Editing a nanobody against the kinase RsbW

Our target is the serine/threonine-protein kinase RsbW from Clostridia: MNSNTVDLHIPGGESMRLVARLATVGYIASAGLTLDEAEDMKIAVAEALGAVGGERLHVQFSTADGAVEIAVVGDGKGRPREEVESEIARYVLRSLADEVEIEENGAGQIGSIRMKKRLSGGA

Our starting binder is a nanobody: QVQLQQSGGGLVQAGGSLRLSCAASGRTSGIYAMGWFRQAPGKEREFVGGISSSSGFTTYADSVRGRFTISRDDAKATVYLQMNSLKPEDTAVYYCATKIYDDSRGYGISYDIWGQGTQVTVSS

The predicted pose of the binder on its target:
């Protein structure tokens, strides 16, 4: 793992998801994204935090190989989401990030989301 | 607050076309995506297609790809669903939905607003 990795382990309640949102803003501000890239990633993380269920969450921020990667991983213990809500999340995330990996748990819920945005200024 | 006004819909014979509209009003600057969903009697609601506000990127469910087209009019904050080559299987209540990002408190929250739905009936 590179030296620019930040790992956040939080309870999944709404007040602690706020901590993850603040951490996202702070991390992205220093990551070298353009204004538009930064806005896309902030929105993508907000969507991901709403889509991934769990009593505990692991949020990882990293910058490597000319890209910012943010992952949201749940513990699978949240209440089920409706499939239509999951389809909105998939569609939206793919429109905002350059690469998106979405993994479902055994109940068809979104268990983790990994999003990558390449730095356009780093070419 | 964002409000959605859906219009269009109705009865059409198989093979026909309809155009649905979804106009957003209120504080629309936070809208980052709009989508169309449908629910047939006795079935779960399913995704039809969507459009990103930032890029205009569209995606479609396999069942409608090539027959339905999403477009937008940014000046009117309105998204359209053009439905061609309609089949009886397309009979459903169609909903538009928007995703809204609100960062007024220094961090972002995303949430959904749904339209009330409009009936589309395709007769054989």

The site is helical. It includes the target's L18, R21, L22 and V25, a stretch from E39 to E47, and another from V84 to L96. Numbering runs sequentially along each chain, without an antibody scheme. Every structure and binding effect here is computed, not measured, and may be mistaken. Each step edits the best binder so far, the incumbent.

1. What happens to predicted binding with I109Q is that it goes up. This CDR3 residue only grazes the target's R21, before and after, though a polar amide may suit that charged neighbor better. The new contacts arise elsewhere: the binder's Y32 settles against the target's E47, its M34 backbone hydrogen-bonds to the target's Y91, and its S52 bonds to the target's S95. The benefit may therefore be indirect. We keep Q109.

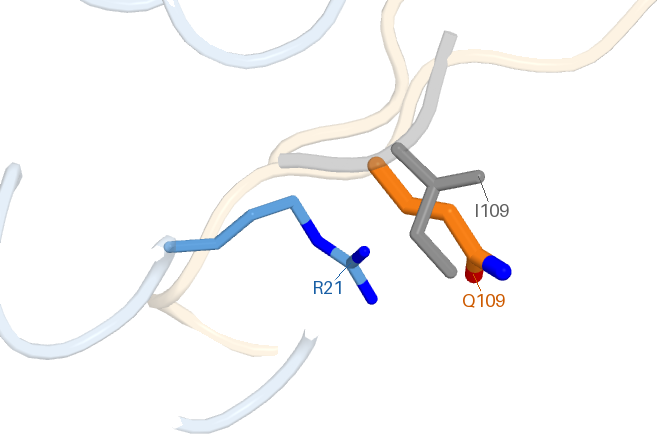
I109Q beside the target's R21, with the old side chain gray, the new one orange and target residues blue. Here and below, any dashes link polar atoms that lie close in one sampled model; some don't hold up in repeat predictions, and the text doesn't count them.

2. The modelled interaction made by the Y101R variant loses strength against the incumbent. In CDR3, tyrosine lies against the target's K42, I43 and A46. Arginine forms a salt bridge with the target's E47, but approaches the likewise positive R21, and the binder docks differently. The ion pair apparently cannot replace the ring's packing, so Y101 stays.

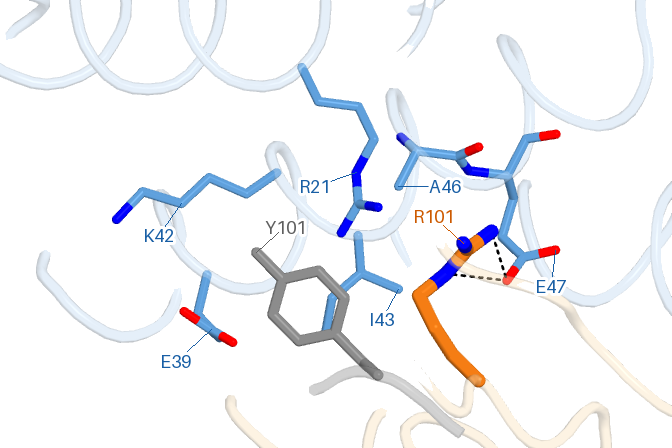
Y101R with the target's R21, E39, K42, I43, A46 and E47.

3. For the variant with G35N, I51R and R105Y, the interface is predicted to bind better. In CDR1, glycine hardly reaches the target's Y91, whereas asparagine hydrogen-bonds to it and packs against both it and I88. In CDR2, position 51 goes from brushing Y91 to bonding with it through the backbone, while the M34 bond disappears. Position 105, in CDR3, has no lasting contact either way. Closer engagement of Y91 is a plausible explanation, but we cannot credit any one edit. All three carry forward.

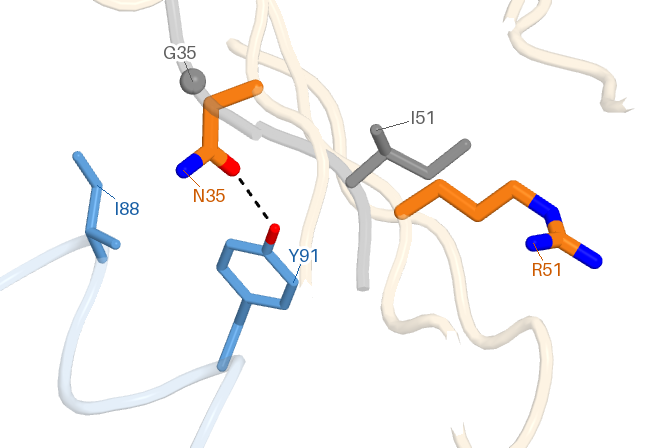
G35N and I51R with the target's I88 and Y91.

4. Change: S110Y. Expected effect on the binder's hold: looser. The small CDR3 serine sits lightly beside the target's A46 and E47. Tyrosine packs against E47, but in a different pose, suggesting that the original arrangement lacks room for a ring. We keep serine.

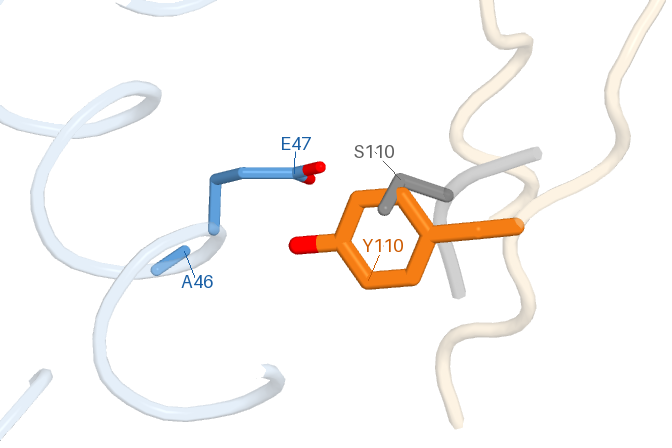
S110Y with the target's A46 and E47, the old binder laid onto the new pose.

5. Next we evaluate Y101E. This binder is predicted to bind far more weakly than the incumbent. The packing on the target's K42, I43 and A46 is gone, and in the new pose glutamate lies against the target's E14, another negative charge. With either charge failing to replace tyrosine, its broad, uncharged ring seems to be what counts. The edit is dropped.

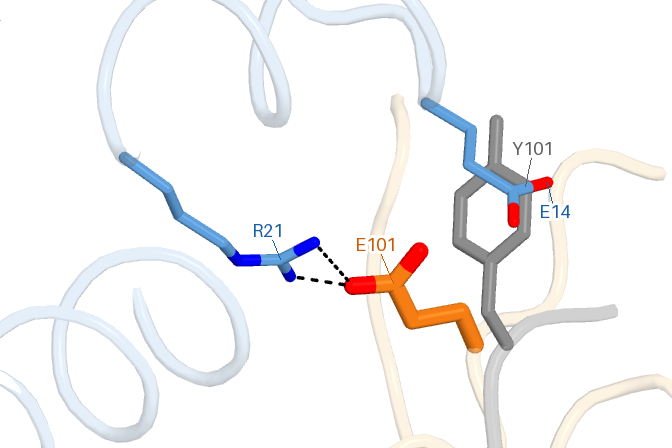
Y101E with the target's E14 and R21, the old binder laid onto the new pose.

6. With N35G, R51I and F57S, predicted binding goes down sharply. The first two undo edits from step 3, and the third removes a CDR2 ring resting on the target's Y91. All three positions lose touch with the target, including N35's packing on I88. This supports the importance of surrounding Y91, without separating the contributions. The incumbent stands.

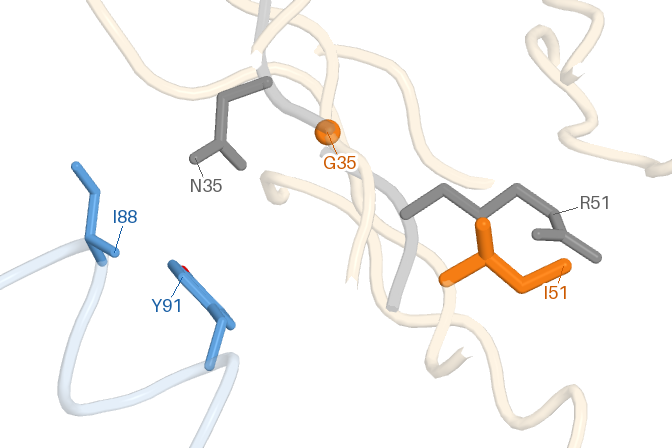
N35G and R51I with the target's I88 and Y91.

7. The variant with Y32V, F57W and Y101V loses a great deal of predicted strength. At 32, in CDR1, valine retains contact with the target's I43 but gives up V92 and the hydrogen bond to E47. Valine at 101 merely skims E47. As the pose shifts, W57 lies on the target's S95 and D98 instead of Y91, and the binder's N35 switches its hydrogen bond from Y91 to S95. Shrinking both tyrosines probably hurts, though the tryptophan may share responsibility. We keep none of them.

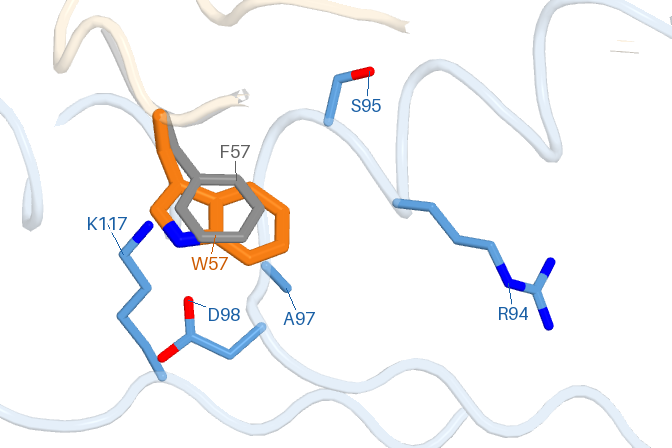
F57W with the target's R94, S95, A97, D98 and K117, the old binder laid onto the new pose.

8. For the F57Y variant, the modelled interface binds about the same. Either ring packs on the target's Y91, and the added hydroxyl finds no hydrogen bond, so the aromatic face seems to do the work. The incumbent retains F57.

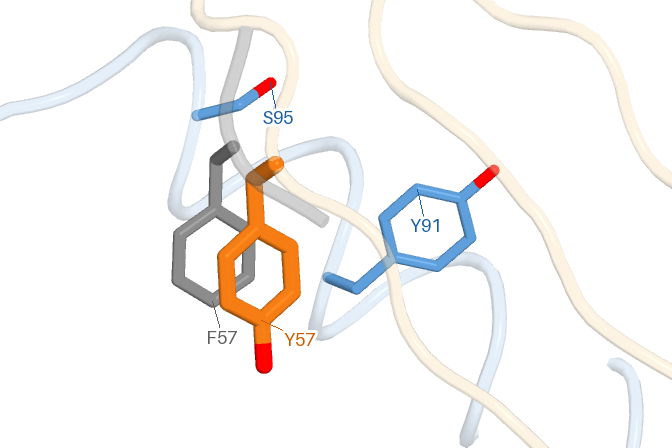
F57Y with the target's Y91 and S95.

9. Change: Y32H, A33G and Y101S. Predicted effect on the hold: much looser. The binder adopts another pose, where H32 hydrogen-bonds to the target's E14 and S101 just reaches it. Both tyrosines' contacts around the target's I43 vanish, as does A33's light touch on Y91 and V92. Lost packing is a likely cause, although the edits are not tested separately. We discard them.

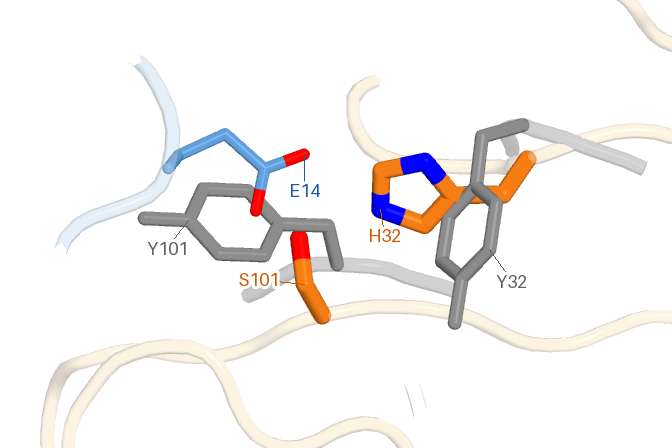
Y32H and Y101S with the target's E14, the old binder laid onto the new pose.

10. We evaluate S110D. This binder is expected to bind about as strongly as the incumbent. Serine's slight contact with the target's A46 and E47 disappears, and aspartate finds no steady partner in a changed pose. The contacts do not explain the tie, and S110 remains.

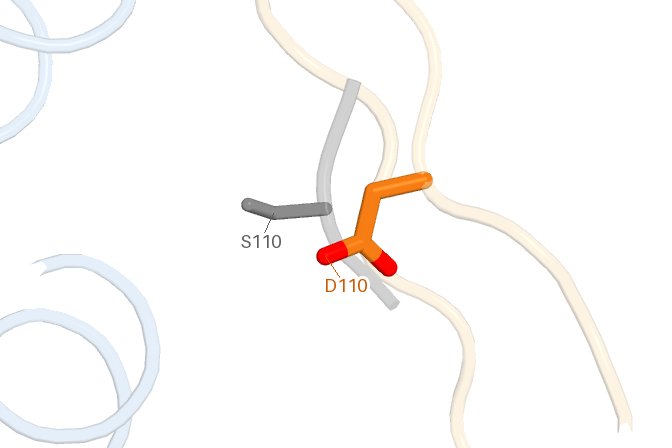
S110D, the old binder laid onto the new pose, with no target residue near enough to draw.

11. With Y107E, predicted binding goes down. This CDR3 tyrosine covers the target's L18 and L22. Glutamate makes no lasting contact, and the binder sits differently. A charged side chain is presumably a poor partner for two leucines, so we keep Y107.

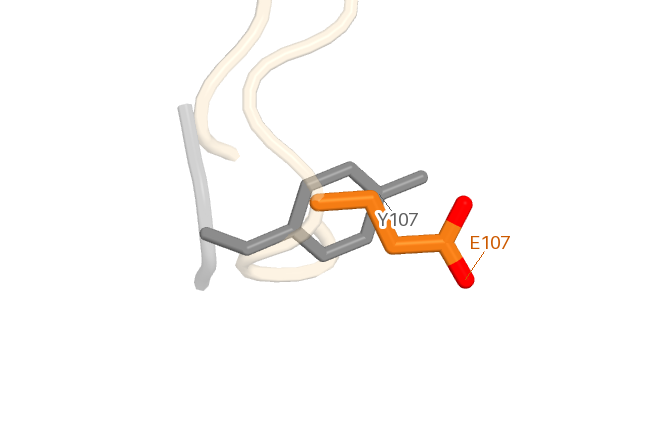
Y107E, the old binder laid onto the new pose, with no target residue near enough to draw.

12. The modelled interaction of the variant with A33T, S52N and S55D loses strength. The original small residues, in CDR1 and CDR2, lightly touch the target around Y91, V92 and S95. In the new pose, T33 grazes the target's A46 and E47, N52 its I43 and A46, and D55 its V25. Larger side chains may crowd the original fit, but we cannot say which matters. None is retained.

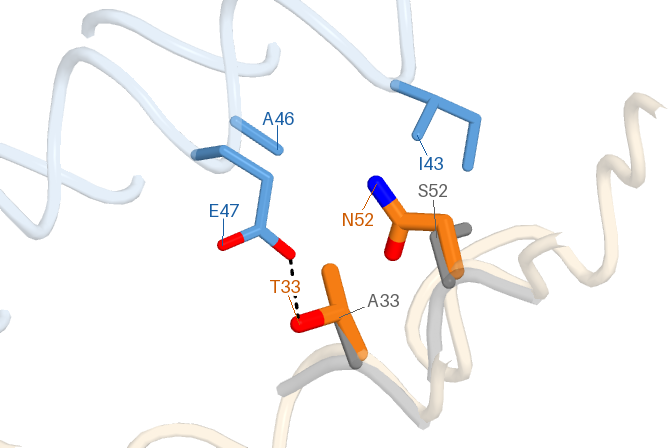
S52N and A33T with the target's I43, A46 and E47, the old binder laid onto the new pose.

13. For the Y32D variant, the interface is predicted to bind far worse. Tyrosine spans the target's I43 and V92 and hydrogen-bonds to E47. Aspartate does none of this, and the pose changes. It is probably too short, and its charge would be unwelcome beside E47. Y32 stays.

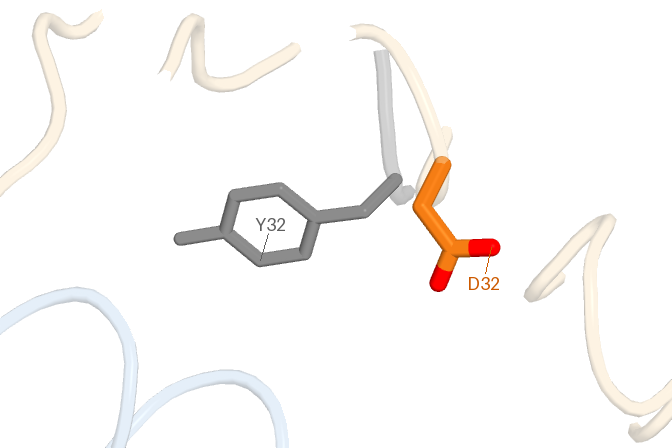
Y32D, the old binder laid onto the new pose, with no target residue near enough to draw.

14. Change: D112L. Predicted effect on the hold: much tighter. This CDR3 aspartate has no steady target contact, whereas leucine packs on the target's V84. The binder's W114 joins it there and S110 settles on the target's A46, although the binder's F47 leaves I88. We likely gain by covering a nonpolar patch and removing an acid near the target's E85. This variant becomes the incumbent.

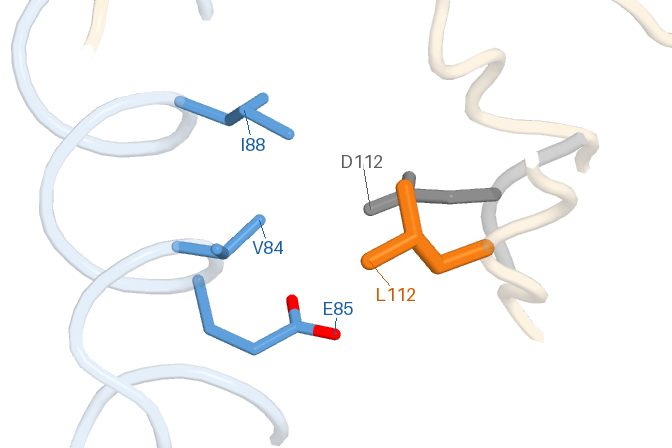
D112L with the target's V84, E85 and I88.

15. We evaluate Y32W. This binder is predicted to bind far more weakly than the incumbent. Tryptophan preserves the packing on the target's I43, E47 and V92, still hydrogen-bonds to E47, and even reaches L96. Elsewhere, the binder's L112 gains the target's I88, but its S54 loses a bond to the S95 backbone and its S110 leaves A46. The larger ring may disturb the surrounding fit, though the contacts hardly explain so large a drop. We keep tyrosine.

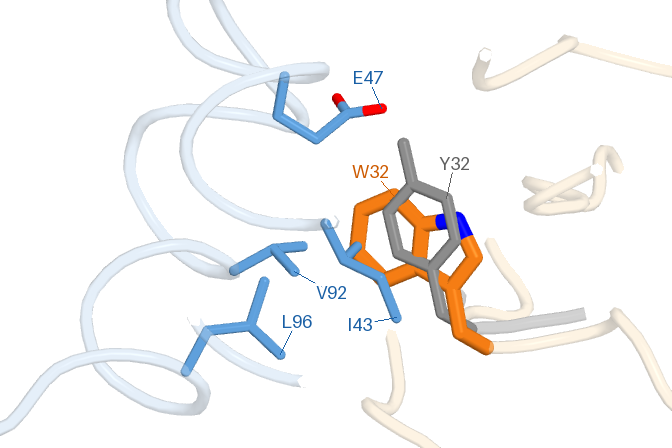
Y32W with the target's I43, E47, V92 and L96.

The best design comes from step 14 and carries G35N, I51R, R105Y, I109Q and D112L. Its interface is confidently modelled, and its predicted binding is far better than at the start.

Here is its sequence: QVQLQQSGGGLVQAGGSLRLSCAASGRTSGIYAMNWFRQAPGKEREFVGGRSSSSGFTTYADSVRGRFTISRDDAKATVYLQMNSLKPEDTAVYYCATKIYDDSYGYGQSYLIWGQGTQVTVSS

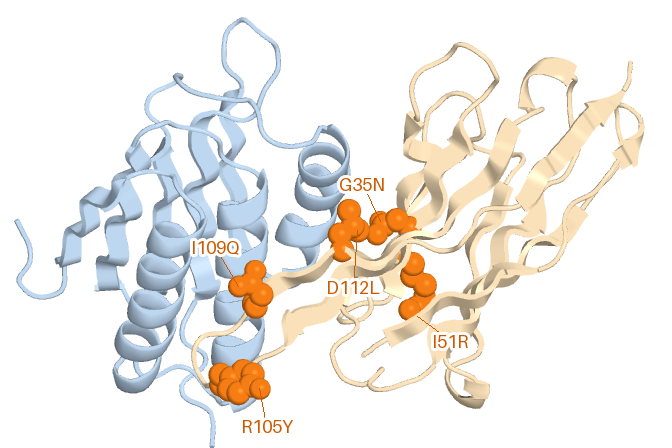
The final complex, with the target pale blue, the binder pale orange and side chains that differ from the start as orange spheres.

So what does this target want? The predictions favor binder tyrosines at 32, against the target's I43, E47 and V92; at 101, against K42, I43 and A46; and at 107, over L18 and L22. They favor enclosing the target's Y91 with N35, the backbone at 51, and phenylalanine or tyrosine at 57. They also favor leucine at 112, joining the framework's F37 and W114 on the target's V84. The binder's K99 pairs with the target's E47 and E85, though no step tests it.

The same predictions argue against acids at binder positions 32, 101 and 107, arginine at 101, tryptophan at 32, tyrosine at 110, and enlarging 33, 52 and 55 together. Above all, they favor preserving the existing aromatic fit while covering nonpolar surface next to it.